The target is a ricin B lectin domain-containing protein from the bacterium Kibdelosporangium phytohabitans; domains of this family commonly bind sugars. The binder is a minibinder of 78 residues. Every structure and every effect on binding described here was computed from models, and none has been tested by experiment.

Target sequence: MALGAAALVMTAGMANAADPAGRTIMSRDDSRCVHAVANTPAADVQVGACTVDDNSFRTVYYADAGNSEIRTASNLCVDGRAGRGGALEVQPCTGAASQRWNIVDDPATSHPFARLIKSAAHPGLVWDVHNHGAGSTVQLWDGIGGEHQSWIIARIAHPAS

Starting binder sequence: MRLTIRLEEDGPTSGYRASLADVRVFVEVIDEDDDYLYVYAFVEDPDGDITVYPLRLPRADVGDDPERIFEAAVRRVA

Predicted structure:
Amino acid sequence: MALGAAALVMTAGMANAADPAGRTIMSRDDSRCVHAVANTPAADVQVGACTVDDNSFRTVYYADAGNSEIRTASNLCVDGRAGRGGALEVQPCTGAASQRWNIVDDPATSHPFARLIKSAAHPGLVWDVHNHGAGSTVQLWDGIGGEHQSWIIARIAHPAS
Amino acid sequence: MRLTIRLEEDGPTSGYRASLADVRVFVEVIDEDDDYLYVYAFVEDPDGDITVYPLRLPRADVGDDPERIFEAAVRRVA
């Protein structure tokens, strides 16, 4: 009993499957925020004007795989199944590689909080605002170091007035 | 105007900066009008979680001075 209890205590605080607080995903190009266009499977992922309630995404890190799911408030997963040039969409979470992301520092900028979101399924593809940032659709595309491929993953908070 | 201000590692002396020693703060001006600067203040806690605070700073309080803009933003989020 004592050895088993001690082992459980040592591992309880280090669980990697714990859900973090919700976050926004904000484009560094023009500060638009990521949204699913509907709360239904296969709905496209787009950028649009940020709102006070934009803390809707959760990153769920899996230490054994070394990558993350990005989940909506409704527990759908962002999915890049269409590949290069295809819109990201939300889908039921299945653990598929198309739903797994490597979130890394963006080497193209000195901004300390800029991140690339890289596809685990398609090496070299990253989250990209369509049409070199002029569009609204978020797609997978080759990493080219543009601001339309650079993201802030953060909780939006408003200080007391 | 976009203005990038970072917490300097050798700005050690004010109690205000000391209270932020374990925290990275980054302030970016994203827009302006005649009365206000519109800024994002980014705060990274020791666990690596980032919070962004959209702020509106009266231009009369800060002018175009990067240090005053940074200090005003930090006061709003501290």

The site on the target combined strand residues (Arg23, Met26, Ser31 and the run from Ile152 to Ile156) with loop residues (Arg28, His111 to Phe113, and Ala157 to Pro159). It was largely nonpolar, with positive charge from the two arginines. The binder met it mainly with three strands. On its strand 2, Arg24 and Phe26 lay against target Phe113, and Phe26 also touched target His111 and Pro112. On strand 3, Tyr40 and Phe42 covered target Met26. Strand 4 ran beside the target's 152–156 strand, where the backbones of binder Ile50 and Val52 hydrogen-bonded with the target backbone, while binder Asp49 formed a salt bridge with target Arg23. This starting binder was the first working design, and each round was compared with the working design of the moment.

The first round tested P54H, near the end of the binder's strand 4. The replacement was predicted to impair binding, and the working design stayed as it was. Pro54 had rested against target Ile156; His54 could not be placed with confidence. A likely reason is that the more polar histidine was a poorer partner for a purely hydrophobic isoleucine.

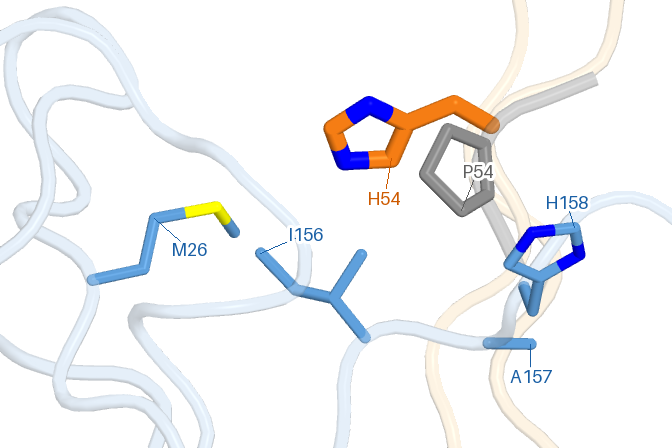
Close-up of P54H, with the old side chain in gray, the new one in orange and target residues Met26, Ile156, Ala157 and His158 in blue. Throughout, dashed lines are the polar contacts of just the one model drawn; the discussion ignores those that don't recur across predictions.

Next came F26M, in the middle of binder strand 2. It ranked level with the working design and was not carried forward. Phe26 had touched target His111, Pro112 and Phe113; Met26 of the binder kept the first and last, while the neighboring binder Arg24 picked up Pro112. Methionine is also large and nonpolar, which probably explains why so little changed.

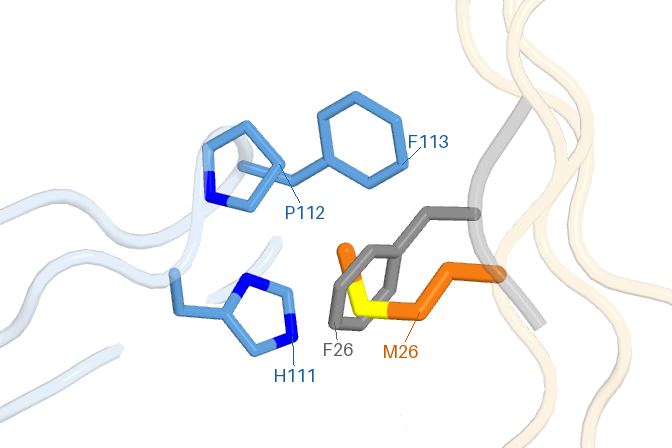
Close-up of F26M beside target residues His111, Pro112 and Phe113.

The following round combined four replacements: R6Q on strand 1, F26L on strand 2, and Y40I and F42W on strand 3. Together they were predicted to destabilize the complex by a large margin, and the set was dropped. Before, Phe26, Tyr40 and Phe42 had covered target Met26, Ser31, the 111–113 loop and Ile152, with Arg6 only grazing Ser110 and Pro112. Afterward none of the four new side chains had a reliable position at the interface. The round cannot say which replacement did the damage.

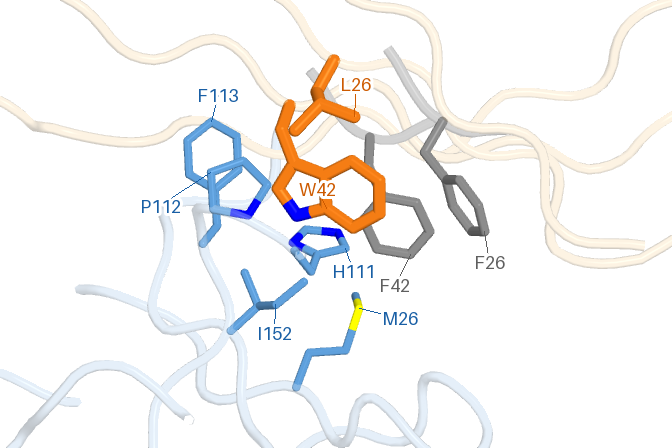
Close-up of F42W and F26L, with target residues Met26, His111, Pro112, Phe113 and Ile152.

R24E then reversed a charge on binder strand 2. It was computed to be neither favorable nor unfavorable, so the arginine stayed. Arg24 had lain along target Phe113; Glu24 made only slight contact with it, and binder Phe26 lost its own touch on that phenylalanine. Arg24 had no recorded salt bridge to lose, which may be why reversing its charge cost little.

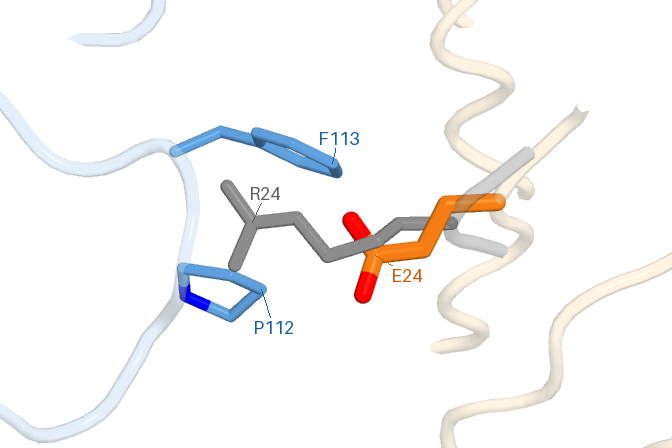
Close-up of R24E near target residues Pro112 and Phe113.

D10A, toward the end of binder strand 1, was the next replacement. It ranked higher than the working design and was carried forward. Neither Asp10 nor Ala10 held a steady contact with the target. The change removed a negative charge, but the contacts do not show why that should have helped.

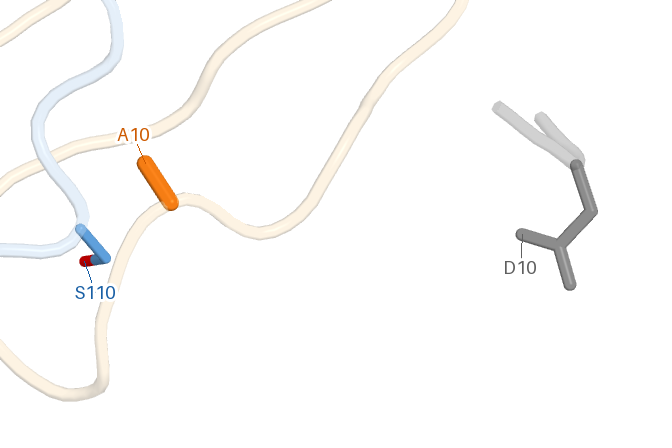
Close-up of D10A, the old binder laid onto the new pose, with target residue Ser110.

With Ala10 in place, position 54 was revisited through P54V. This replacement ranked lower and was rejected. Val54 gained a backbone-to-backbone hydrogen bond with target Ala157 and a contact with target His158, but gave up the one Pro54 had made with Ile156. The new contacts evidently did not make up for the loss in the prediction, though why is not clear from them, since valine is itself hydrophobic.

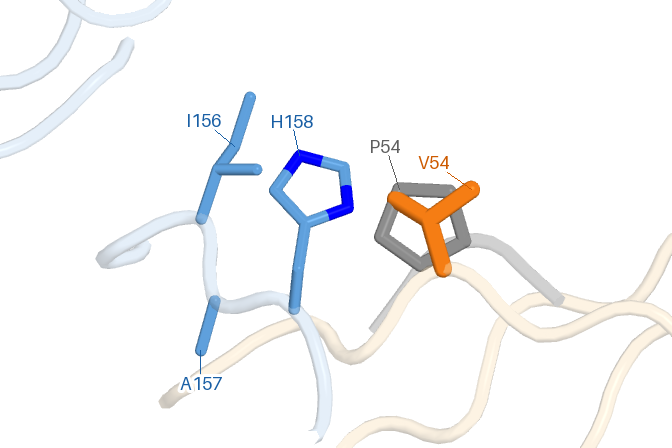
Close-up of P54V with target residues Ile156, Ala157 and His158.

V52A shortened a side chain in the middle of binder strand 4. It ranked about the same, and Val52 was retained. Both residues kept backbone hydrogen bonds with target Arg155 and Ala157, and both touched Ile156. Elsewhere, binder Arg2 gained a hydrogen bond to target Ser31 as binder Tyr40 lost its own. The unchanged backbone pairing plausibly cushioned the loss of side-chain bulk.

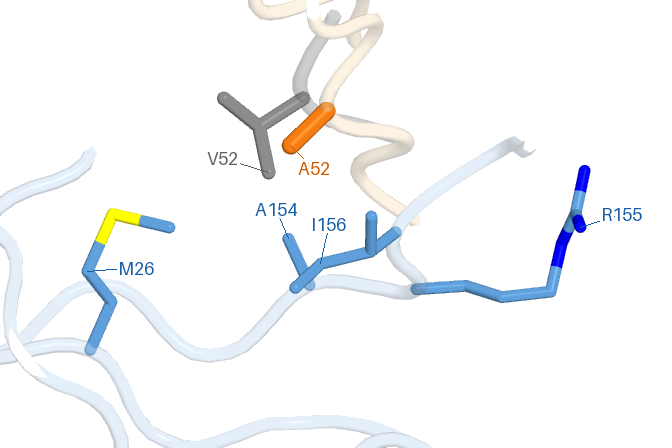
Close-up of V52A with target residues Met26, Ala154, Arg155 and Ile156.

F42V trimmed a large aromatic side chain on binder strand 3. The replacement was predicted to impair binding, and Phe42 was kept. Phe42 had spanned target His111, Phe113 and Ile152; Val42 reached only Phe113. Binder Arg2 gained a salt bridge with target Glu147, yet it also came close to the like charge of target Arg28. Valine was probably too small to cover the same surface.

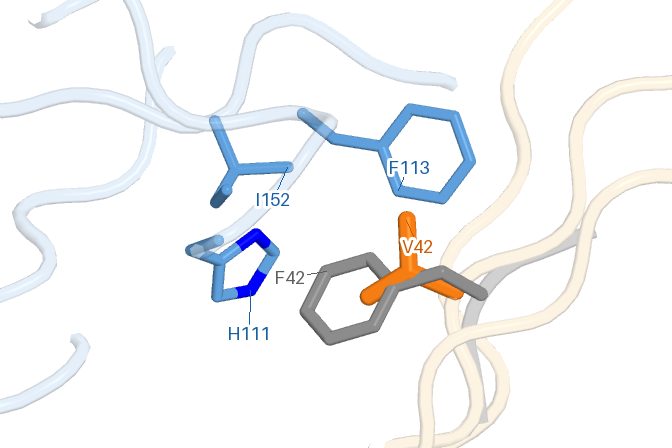
Close-up of F42V with target residues His111, Phe113 and Ile152.

F26K put a positive charge on binder strand 2. It was computed to be unfavorable, and Phe26 stayed. Lys26 still touched target His111 and Phe113 but no longer Pro112, which binder Arg24 took up. Binder Tyr40 also lost its hydrogen bond to target Ser31. A charged lysine probably pays a price for lying against such a nonpolar patch, a price that methionine at this position did not face.

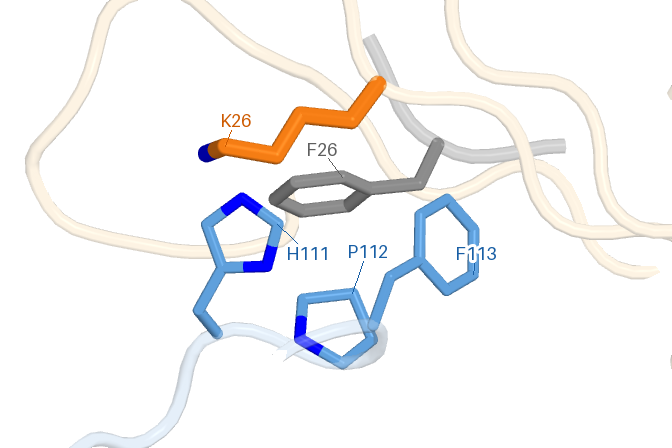
Close-up of F26K with target residues His111, Pro112 and Phe113.

P54T tried a small polar side chain at the end of binder strand 4. It ranked lower than the working design, which was left unchanged. The contact between Pro54 and target Ile156 disappeared, and Thr54 made only faint contact with Ala157 and Pro159. As with histidine and valine here, the loss of Ile156 is the likeliest common thread.

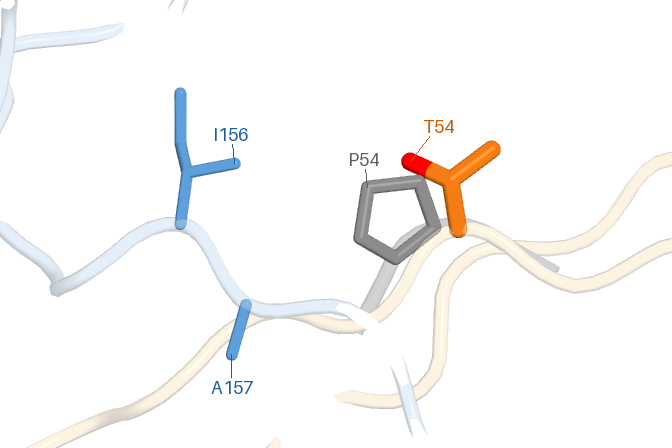
Close-up of P54T with target residues Ile156 and Ala157.

R17G removed a whole side chain from the binder's helix 1. The prediction barely moved, and the replacement was not adopted. Neither Arg17 nor Gly17 had a steady contact with the target, which fits the flat result. The only noted shift was binder Arg2 coming near target Arg28, a pairing of like charges.

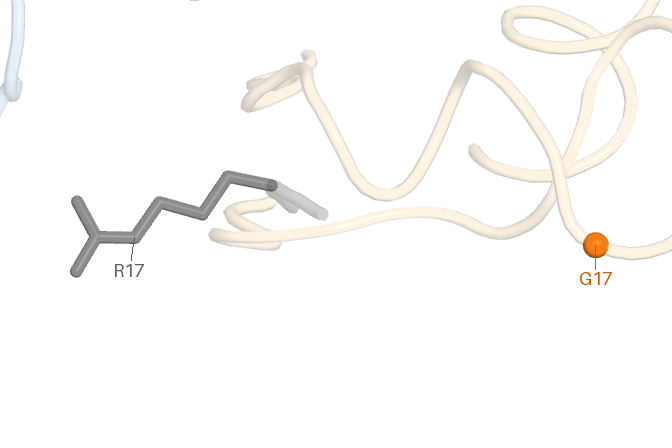
Close-up of R17G, the old binder laid onto the new pose, with no target residue close enough to be drawn.

I50L exchanged one hydrophobic side chain for another of the same size on binder strand 4. It was predicted to improve binding, and Leu50 joined Ala10 in the working design. Both versions touched target Phe113 and Ala154, and both kept the backbone hydrogen bond with Arg155. The listed contacts were therefore identical; the different branching of leucine may have fitted better, but they cannot confirm it.

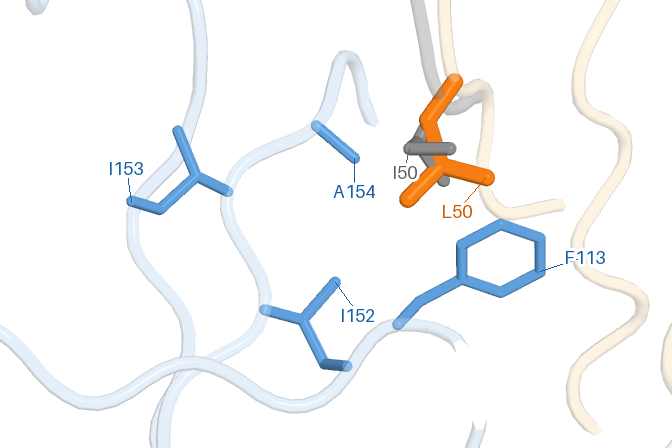
Close-up of I50L with target residues Phe113, Ile152, Ile153 and Ala154.

E8D shortened an acidic side chain on binder strand 1. It ranked level with the working design and was set aside. Neither acid had a steady contact with the target. Binder Glu28 did gain a salt bridge with target Arg28, but this brought no clear gain in the prediction.

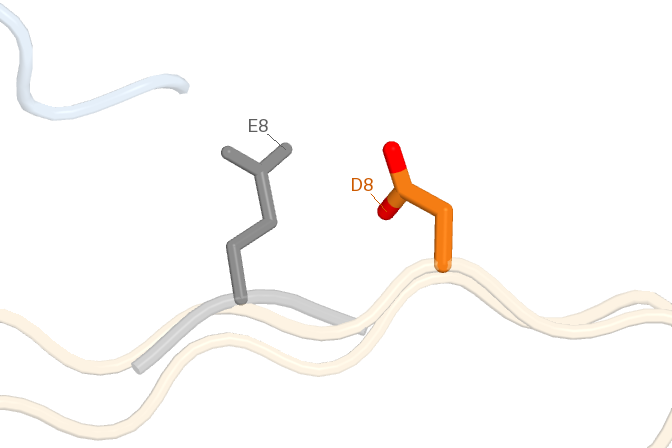
Close-up of E8D, the old binder laid onto the new pose, with no target residue close enough to be drawn.

A combined round followed: E8D on strand 1, F26L on strand 2, F42Y on strand 3 and V52I on strand 4. The set was computed to be neutral overall and was not carried forward. Leu26 and Tyr42 kept the target contacts of the phenylalanines they replaced. Ile52 kept its backbone hydrogen bonds and now reached target Met26, Ile152, Ala154 and Ile156, while binder Tyr40 lost its hydrogen bond to Ser31. Gains and losses may have canceled, but the round cannot separate them.

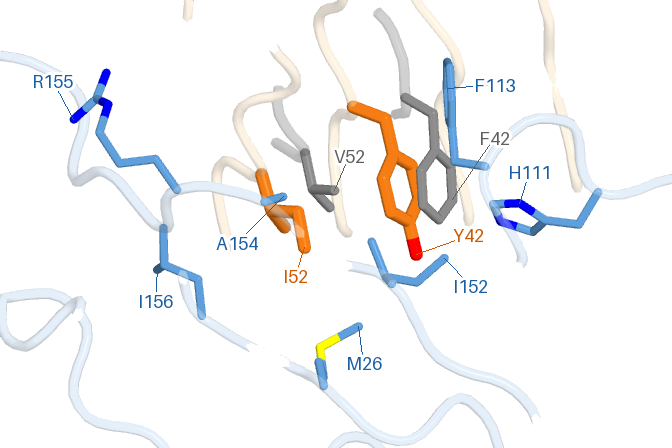
Close-up of V52I and F42Y with target residues Met26, His111, Phe113, Ile152, Ala154, Arg155 and Ile156.

L50V returned to position 50 on binder strand 4. The replacement ranked lower, so Leu50 remained. Val50 still touched target Phe113 and Ala154 and kept the backbone hydrogen bond with Arg155, while binder Arg6 gained a hydrogen bond to target Ser110. Valine is smaller than leucine and may have filled the space less well.

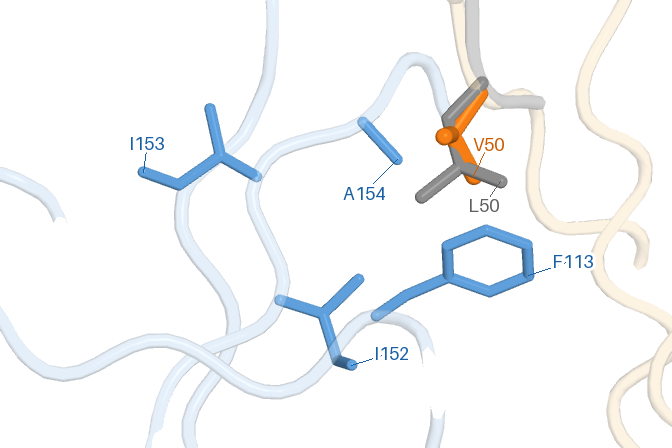
Close-up of L50V with target residues Phe113, Ile152, Ile153 and Ala154.

F26K was then repeated, now with Leu50 present. It was again predicted to impair binding, and Phe26 was kept. This time Lys26 touched all three of target His111, Pro112 and Phe113, yet the ranking still fell. Binder Phe42 lost its contact with His111, and Tyr40 its hydrogen bond to Ser31. Contact alone evidently did not suffice; the lysine's charge remains the simplest explanation.

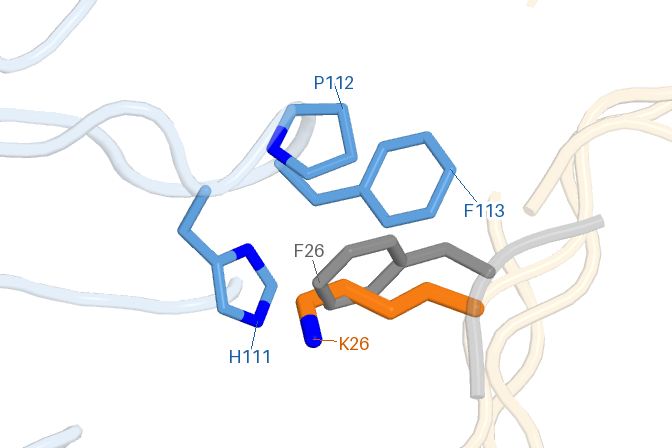
Close-up of F26K in the later working design, with target residues His111, Pro112 and Phe113.

The next round joined L7D on strand 1, Y40H on strand 3, D47A in a loop and V52I on strand 4. As a set they ranked higher, and all four were carried forward. Asp7 and Ala47, like the residues before them, had no steady target contact. His40 kept target Met26 but gave up Tyr40's contact and hydrogen bond with Ser31. Ile52 added Met26, Ala154 and Ile156 to its unchanged backbone hydrogen bonds. That added hydrophobic contact may have contributed, but no single replacement can be credited.

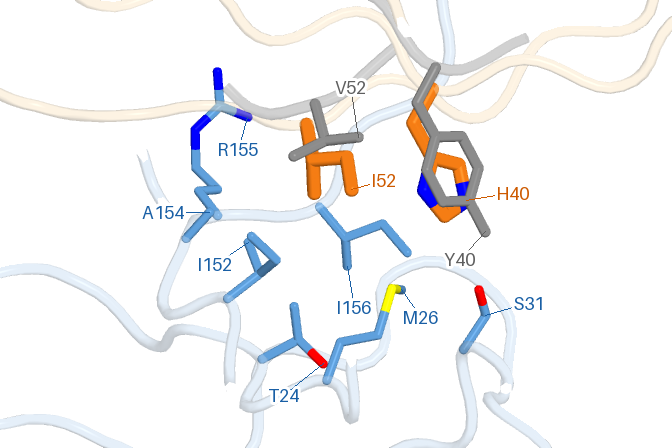
Close-up of V52I and Y40H with target residues Thr24, Met26, Ser31, Ile152, Ala154, Arg155 and Ile156.

F42M replaced the aromatic ring on binder strand 3 with a flexible nonpolar chain. It made no real difference to the ranking, and Phe42 stayed. Met42 touched the same target residues, His111, Phe113 and Ile152. Its similar reach and hydrophobic character probably account for the tie.

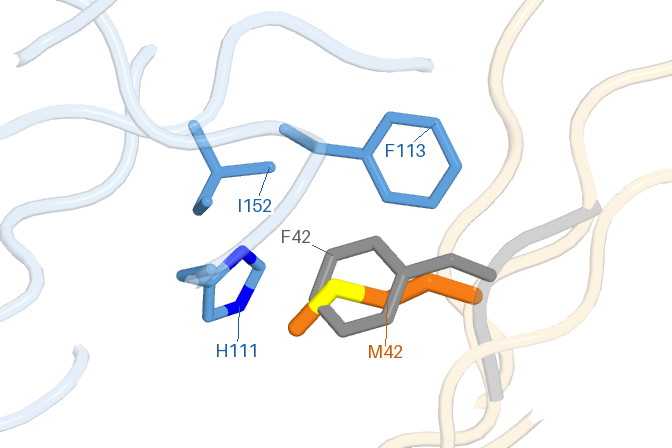
Close-up of F42M with target residues His111, Phe113 and Ile152.

The best design overall was therefore the one carrying L7D, D10A, Y40H, D47A, I50L and V52I, and it ranked far higher than the starting binder.

Final binder sequence: MRLTIRDEEAGPTSGYRASLADVRVFVEVIDEDDDYLYVHAFVEDPAGDLTIYPLRLPRADVGDDPERIFEAAVRRVA

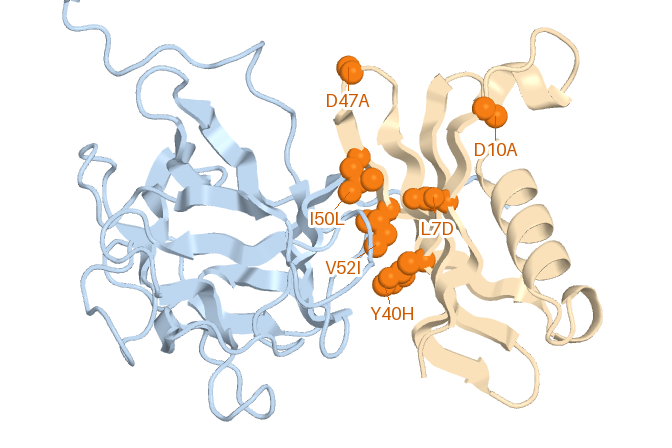
The whole final complex, with the target in pale blue, the binder in pale orange and the side chains that differ from the start as orange spheres.

The predictions favor a binder that sets a nonpolar face against target Met26, Phe113 and the 152–156 strand while its strand 4 pairs with that strand through the backbone. Position 26 wants a large nonpolar side chain: phenylalanine and methionine ranked alike, and lysine fell short twice. Position 42 is similar, with phenylalanine and methionine level and valine too small. Leucine at 26, and tyrosine or tryptophan at 42, were tried only in groups, so their own effects are unknown. Position 50 favors leucine over isoleucine and valine, and position 54 favors proline over histidine, valine and threonine.

Other positions are more forgiving or less settled. Position 52 tolerated alanine, and isoleucine there appeared in one neutral set and one improved set. Histidine at 40 belongs to the improved set, but its own share is unproven. Position 24 accepted either charge. Away from the contacts, alanine at 10 was favored for reasons the model does not reveal, while changes at 8 and 17 mattered little by themselves. In the final model, binder Asp49 and Glu28 form salt bridges with target Arg23 and Arg28; neither acid was varied, so keeping them is sensible but untested advice. What to avoid is clearer: a lysine at 26, a shortened side chain at 42 or 50, and loss of the proline at 54.